# Mutating a nanobody against Pseudoalteromonas TonB

The target is TonB from Pseudoalteromonas, possibly a single domain of it: MRTISTVIAIWALVGCSSSNNVEHDNNVIDLTNSNIPTEQYWQVSRSMIPIYPFKAAKKGVSGCVEFELVISSEGRVSEFQIIKSVPNEVFDLAARKALRKYEWKPASNNQSRHSIRTTFKLDFSVEPFKPVLECI

The starting nanobody: QVQLQESGGGLVQAGGSLRLSCAGSGRTSSIYGMAWFRQAPGKEREFVSSIGMKTGATVYRDSVKGRFTIARDNAANAVYLQMNSLKPEDTAVYYCAAKVSQNGQYYWGQGTQVTVSS

Backbone model:
């Protein structure tokens, strides 16, 4: 009976190897700290124009949402988070809805379909055109 | 996909004029808007002027209104910045930017130096 507790202690030591349980993350090539563009691995094959939020359109507000995201081996977004939102929260919902409809195809030198972590920005502009410095 | 080349920079005395040009090449059919920015040594890059390529609507930084005029040439996929009544504080590297499609990314030129001597 109490010798089964040794199995639990082994489990606790095996729990220290939980870093090995993140092998799936090790299969994701992380581009966020490099100068390597997303297009070297995945190229947009289907895009979606975000629906412009009504209040922002009425007030002539432009801005952007930048994501950190994972492009899966299937050319779809599997994980994402907003890392920049200009103005704060104004475009977030519209950007998330549009992002979910994006599709990528593998670049010519990524026919093995390696998954990547990268950044991706959706920009919102209304007339008259003026670049938003924070979105550059 | 889009390449931008600035020209027309140089050295000019205060009160003088220069005309900058920026021409786009490559896949330029969907350019939504074009803009000029500038960066002086030790300062952040700042907006100067922009123009919508379909609408022609213009925007200017307050400090250049009445002195600078932006114009487009859609056939050439180009913009021009006429700079009159130049001041020493206008000294900077001037950069052209183009935005491809309404929600697309920016493309940048390499810049052209403008130096206004007092």

The site centres on TonB's Phe120–Phe124 strand and the following loop through Pro131, flanked by Ile49, Pro50, Tyr52 and Ile136. The nanobody's CDR3 lies by the strand, while CDR1, CDR2 and framework aromatics meet the loop and the C-terminal residues. Numbering is sequential along each chain, without an antibody scheme. All structures and binding outcomes here are predictions from modelled complexes, not measurements.

## 1. p.Ala35Ser

With p.Ala35Ser in CDR1, predicted binding is essentially unchanged. Serine rests against TonB's Pro131 as alanine does, and the nanobody's Lys99 picks up a hydrogen bond to TonB's Ser125. Either small side chain seems to fit, and the starting design remains the current lead.

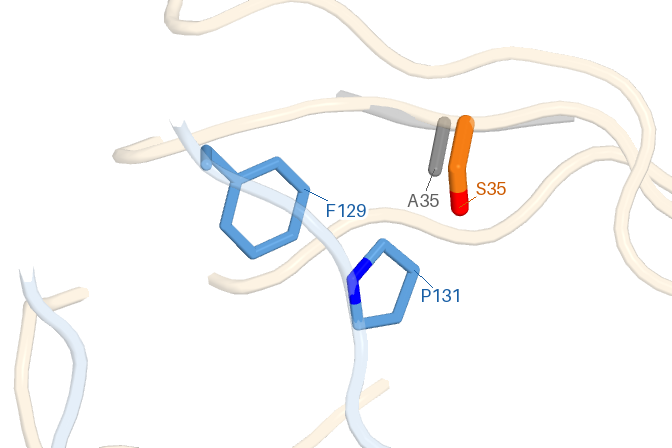
The p.Ala35Ser site beside TonB's Phe129 and Pro131, with the old side chain gray, the new one orange and target residues blue. In every panel, a dashed line is a polar contact in that particular model; the discussion ignores those that don't recur across predictions.

## 2. p.Gln102Arg, p.Asn103Ala and p.Tyr106Leu

Together in CDR3, p.Gln102Arg, p.Asn103Ala and p.Tyr106Leu come out far ahead in the prediction. Arg102 lies against TonB's Tyr52 and forms a backbone-to-backbone hydrogen bond with its Ser125. Ala103 keeps asparagine's contact with the target's Pro50 and adds Phe124. Leu106 retains the target's Phe129, trading Pro131 and Ile136 for Asp123.

A closer fit of the loop against these rings could explain the gain, though no single mutation can take the credit. This mutant becomes the current lead.

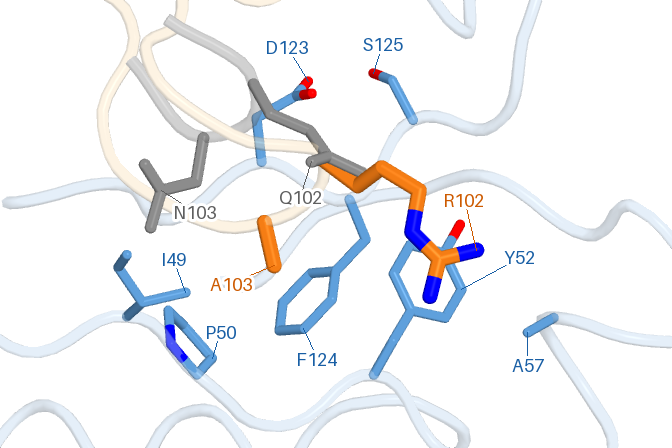
The p.Gln102Arg and p.Asn103Ala mutations near TonB's Pro50, Tyr52, Phe124 and Ser125.

## 3. p.Gly52Ile, p.Lys99Pro and p.Leu106Tyr

Combining p.Gly52Ile, p.Lys99Pro and p.Leu106Tyr is predicted to weaken binding greatly. Ile52 in CDR2 adds contact with TonB's Glu127 and Phe129, and Tyr106 reaches its Pro131 and Ser125. But Pro99 gives up lysine's salt bridge and hydrogen bond to the target's Asp123, and the nanobody's Tyr32 and Thr55 lose hydrogen bonds too. Proline may strain CDR3, or isoleucine may crowd Glu127; the effects cannot be separated. None is kept.

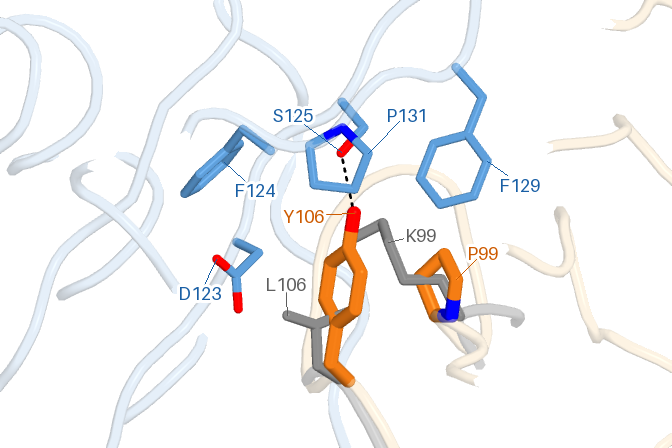
The p.Leu106Tyr and p.Lys99Pro mutations beside TonB's Asp123, Ser125, Phe129 and Pro131.

## 4. p.Gly104Tyr

The p.Gly104Tyr mutant is much less likely to bind, by the model. In the current lead, Gly104 of CDR3 pairs its backbone with that of TonB's Asp123. With tyrosine, no reliable placement emerges. Such a close approach to the strand probably leaves little room for a ring, so glycine stays.

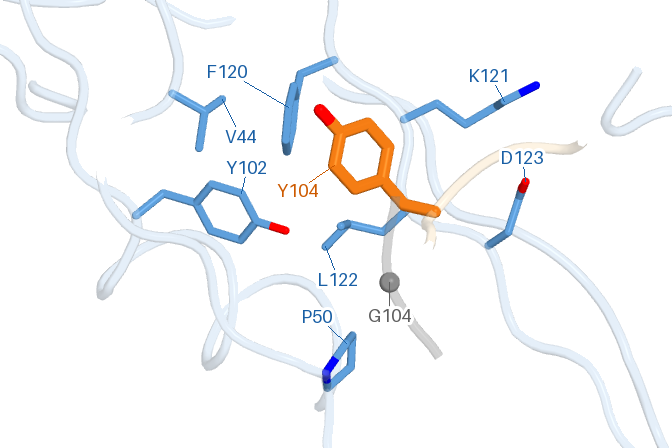
The p.Gly104Tyr site with TonB's Pro50, Tyr102 and Phe120–Asp123.

## 5. p.Leu106Phe

The p.Leu106Phe mutation leaves the modelled interaction about as strong as before. Phenylalanine keeps leucine's contacts with TonB's Asp123 and Phe129 and extends to Pro131. The extra hydrophobic surface apparently buys nothing here, and the current lead stands.

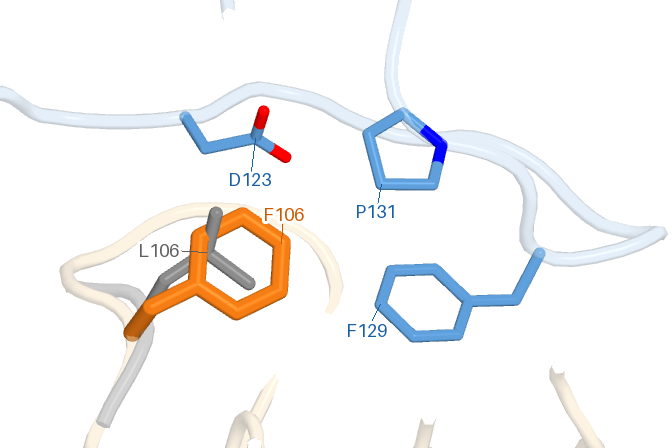
The p.Leu106Phe mutation against TonB's Asp123, Phe129 and Pro131.

## 6. p.Arg102Gly

The p.Arg102Gly mutant is expected to be a weaker binder. The backbone hydrogen bond to TonB's Ser125 survives, but the contact with its Tyr52 goes. Arginine's long chain and flat, charged tip suit an aromatic ring, which suggests that the side chain itself contributes. Arg102 is retained.

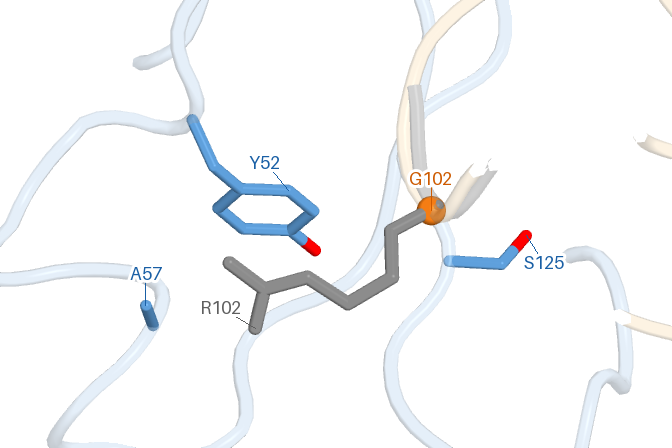
The p.Arg102Gly site near TonB's Tyr52, Ala57 and Ser125.

## 7. p.Leu106Asn

With p.Leu106Asn, the modelled interaction gets stronger. Asparagine stays against TonB's Asp123 but lets go of Phe129. Among other shifts, the nanobody's Tyr32 moves onto that ring, its Lys99 hydrogen-bonds to the target's Ser125, and its Gln1 bonds to the backbone of the target's Val44.

A small polar residue may sit comfortably beside the Lys99–Asp123 salt bridge, although the gain could lie in those wider adjustments. This is now the current lead.

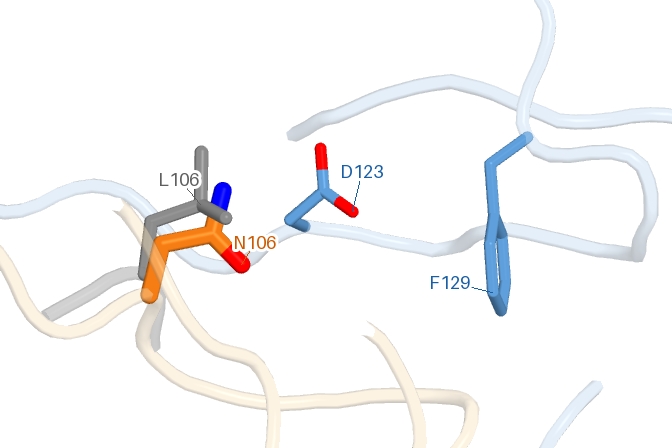
The p.Leu106Asn mutation beside TonB's Asp123 and Phe129.

## 8. p.Lys99Leu

On its own, p.Lys99Leu falls far behind in the prediction. Leucine still touches TonB's Phe129 but cannot make lysine's salt bridge to Asp123 or its hydrogen bond to Ser125. The nanobody's Asn106 now bonds to Asp123, apparently without compensating. In this version of CDR3, lysine's polar contacts seem important, and the mutation is dropped.

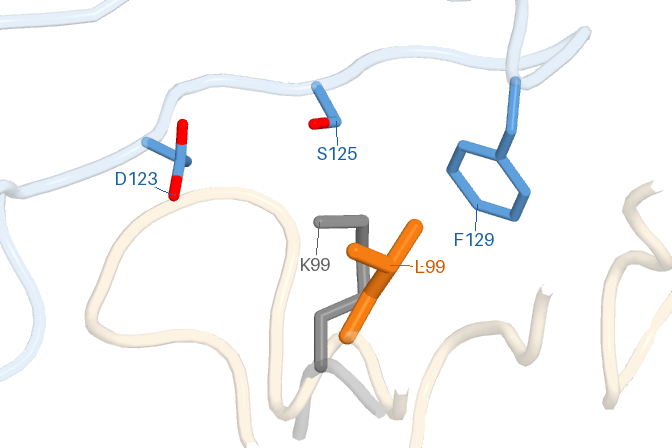
The p.Lys99Leu mutation facing TonB's Asp123, Ser125 and Phe129.

## 9. p.Arg102Gly

Made now alongside Asn106, p.Arg102Gly is predicted to weaken binding severely. The model finds no convincing pose, so there are no new contacts to interpret. Losing the side chain that lies on TonB's Tyr52 is again a plausible cause, perhaps compounded by glycine's flexibility. The current lead holds.

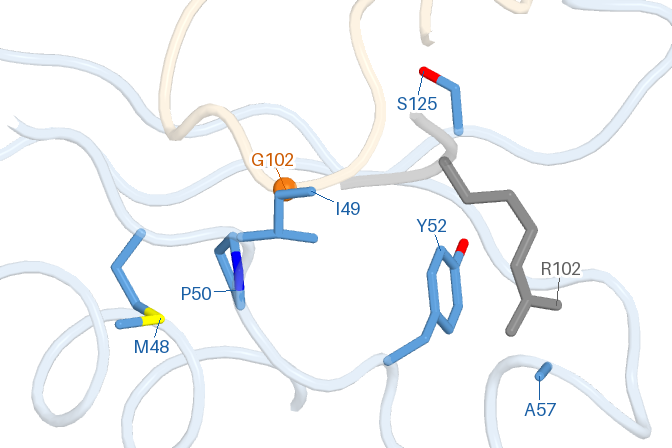
The p.Arg102Gly mutant laid onto the earlier design's pose, near TonB's Pro50, Tyr52 and Ser125.

## 10. p.Thr55Asp

In CDR2, p.Thr55Asp makes for a much weaker predicted binder. Threonine lies against TonB's Glu127 and hydrogen-bonds to it, whereas aspartate keeps no stable contact with the target. Replacing a hydroxyl donor with a carboxylate probably sets two negative charges against each other. Thr55 stays.

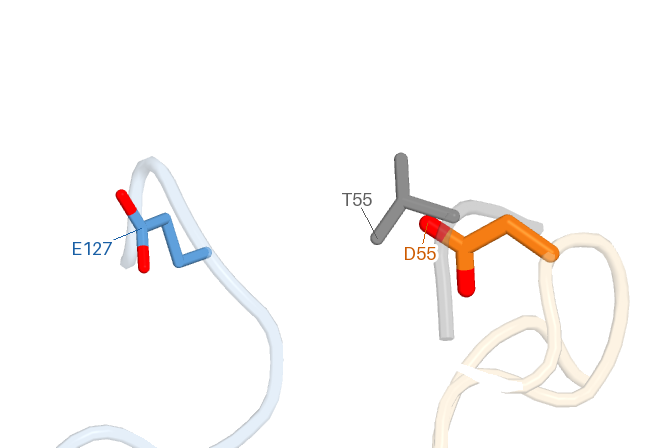
The p.Thr55Asp mutation next to TonB's Glu127.

## 11. p.Ile51Val, p.Ala103Thr and p.Gln105Leu

The mutant carrying p.Ile51Val, p.Ala103Thr and p.Gln105Leu is far less likely to bind, by the model, and cannot be placed with confidence. In the current lead, Ile51 only grazes TonB's Phe129, Ala103 nestles against its Pro50 and Phe124, and Gln105 touches its Phe120 and hydrogen-bonds to its Tyr102. Branching at the nanobody's position 103 or losing that bond could each matter, but the cause is unresolved. All three are discarded.

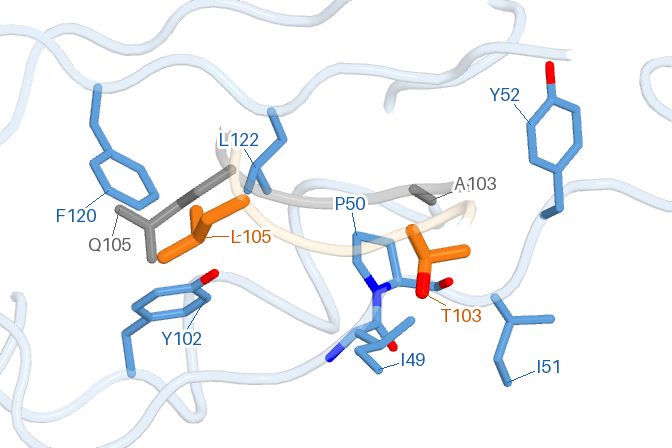
The p.Ala103Thr and p.Gln105Leu mutations laid onto the earlier design's pose, near TonB's Pro50, Tyr102 and Phe120.

## 12. p.Ala103Ile

The modelled interaction gets much weaker with p.Ala103Ile. Isoleucine keeps alanine's contacts with TonB's Pro50 and Phe124 and adds Tyr52, yet the nanobody's Lys99 loses its salt bridge and its bond to the target's Ser125. The bulkier, branched side chain may push CDR3 out of position, so touching more of the target need not mean fitting better. Alanine remains.

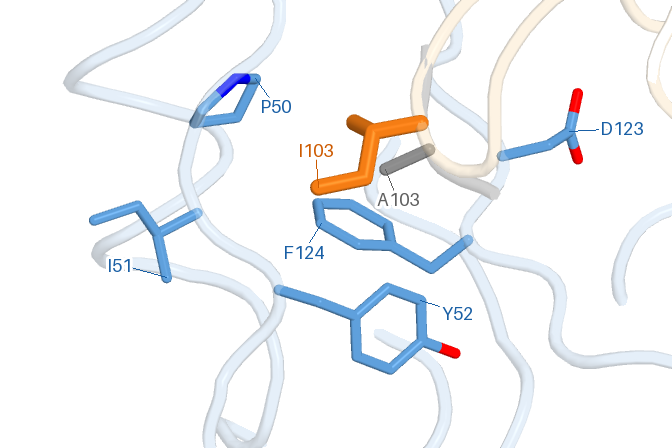
The p.Ala103Ile mutation among TonB's Pro50, Tyr52 and Phe124.

## 13. p.Lys99Leu, p.Val100Leu and p.Asn106Leu

Made together, p.Lys99Leu, p.Val100Leu and p.Asn106Leu are predicted to strengthen binding. Leu99 keeps only the contact with TonB's Phe129, and position 100 has no persistent target contact before or after. Leu106 merely brushes the target, including Asp123. Meanwhile the nanobody's Tyr32 gains contact with TonB's Ser125 and Glu127, and a hydrogen bond to the Ser125 backbone.

The contacts do not fully explain this, since Leu99 alone falls far behind and Leu106 earlier trails asparagine. The three leucines may reshape the base of CDR3 together, making the salt bridge dispensable. The set is carried forward as the current lead.

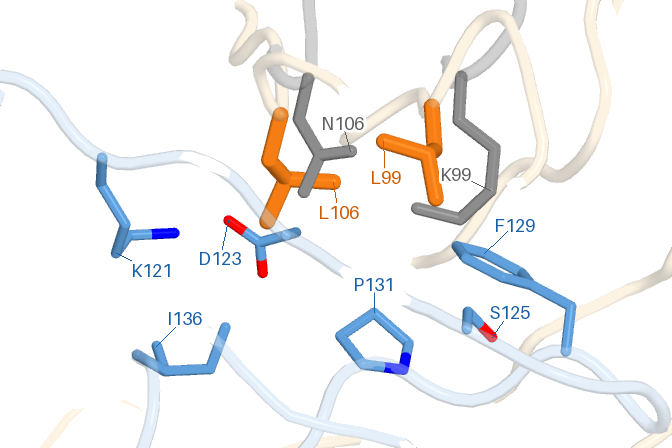
The p.Lys99Leu and p.Asn106Leu mutations near TonB's Asp123, Ser125, Phe129 and Pro131.

## 14. p.Leu99Lys, p.Ser101Thr and p.Gln105Arg

The combination of p.Leu99Lys, p.Ser101Thr and p.Gln105Arg comes out behind in the prediction. Lys99 restores the salt bridge to TonB's Asp123, Arg105 adds one to its Glu39 while staying on Phe120, and Thr101 touches its Ile49 as serine does. The nanobody's Gln1 loses its bond to the target's Val44. These contacts give no clear reason for the decline, though charged groups must pay for shedding water. The current lead is unchanged.

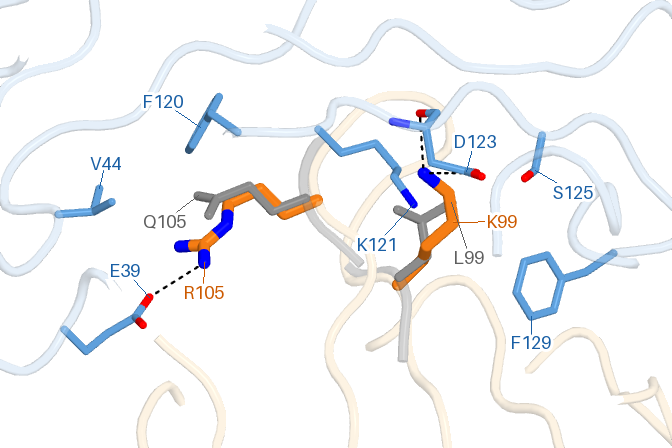
The p.Gln105Arg and p.Leu99Lys mutations with TonB's Glu39, Phe120, Asp123 and Phe129.

## 15. p.Arg102Glu, p.Ala103Asn and p.Leu106Tyr

With p.Arg102Glu, p.Ala103Asn and p.Leu106Tyr, the nanobody is expected to be a far weaker binder. The pose shifts: Glu102 leaves TonB's Tyr52 and Ser125 for a backbone hydrogen bond to Ser47, and Asn103 comes away from its Pro50 and Phe124. Tyr106 spreads over the target's Asp123, Phe129, Pro131 and Ile136. Dislodging the CDR3 tip probably outweighs that added contact, although no mutation is isolated. None is kept.

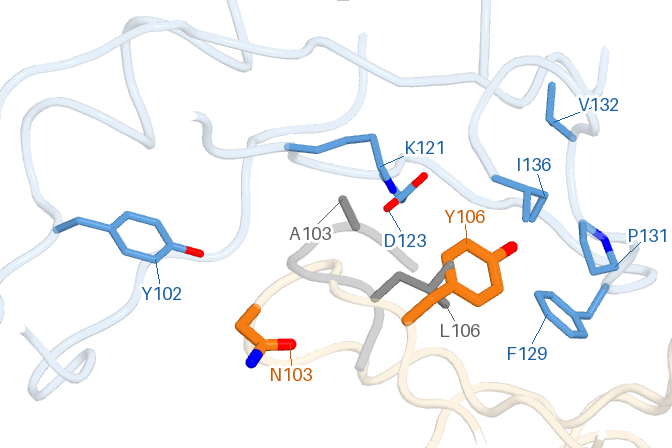
The p.Leu106Tyr and p.Ala103Asn mutations near TonB's Tyr102, Asp123, Phe129, Pro131 and Ile136.

## What TonB wants from a binder

The best design overall is mutant 13: QVQLQESGGGLVQAGGSLRLSCAGSGRTSSIYGMAWFRQAPGKEREFVSSIGMKTGATVYRDSVKGRFTIARDNAANAVYLQMNSLKPEDTAVYYCAALLSRAGQLYWGQGTQVTVSS

It carries p.Lys99Leu, p.Val100Leu, p.Gln102Arg, p.Asn103Ala and p.Tyr106Leu. Its interface is modelled confidently, and it is predicted to bind far better than the starting nanobody.

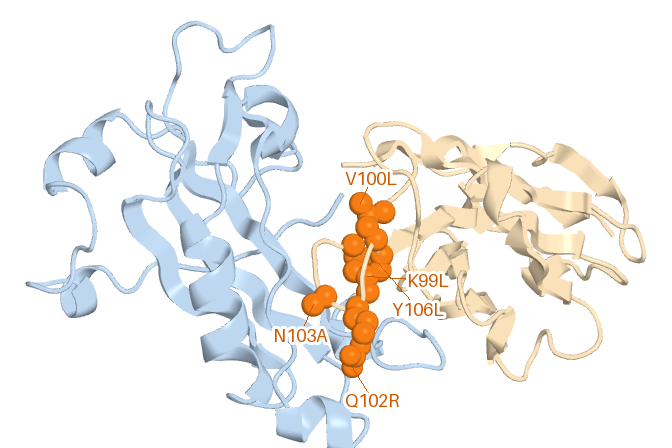
The final complex, with TonB pale blue, the nanobody pale orange and side chains that differ from the start as orange spheres.

The predictions favor a closely fitted CDR3 tip: arginine at 102 against TonB's Tyr52, a small alanine at 103 by its Pro50 and Phe124, and glycine at 104 pairing with its Asp123 backbone. In CDR2, they favor threonine's hydroxyl at 55 facing the target's Glu127. The nanobody's Tyr32, Phe37, Phe47 and Trp108 supply aromatic contacts along TonB's Ser125–Pro131 loop and Ile136, though none is tested by mutation.

The nanobody's positions 99, 100 and 106 are best chosen together. The model prefers lysine at 99 when 100 is valine and 106 is asparagine, but favors leucine at all three over that arrangement.

The changes to avoid, by these predictions, are stripping the side chain from 102, adding bulk at 103 or 104, and placing an acid at 55. Extra contacts or salt bridges are no guarantee of stronger predicted binding.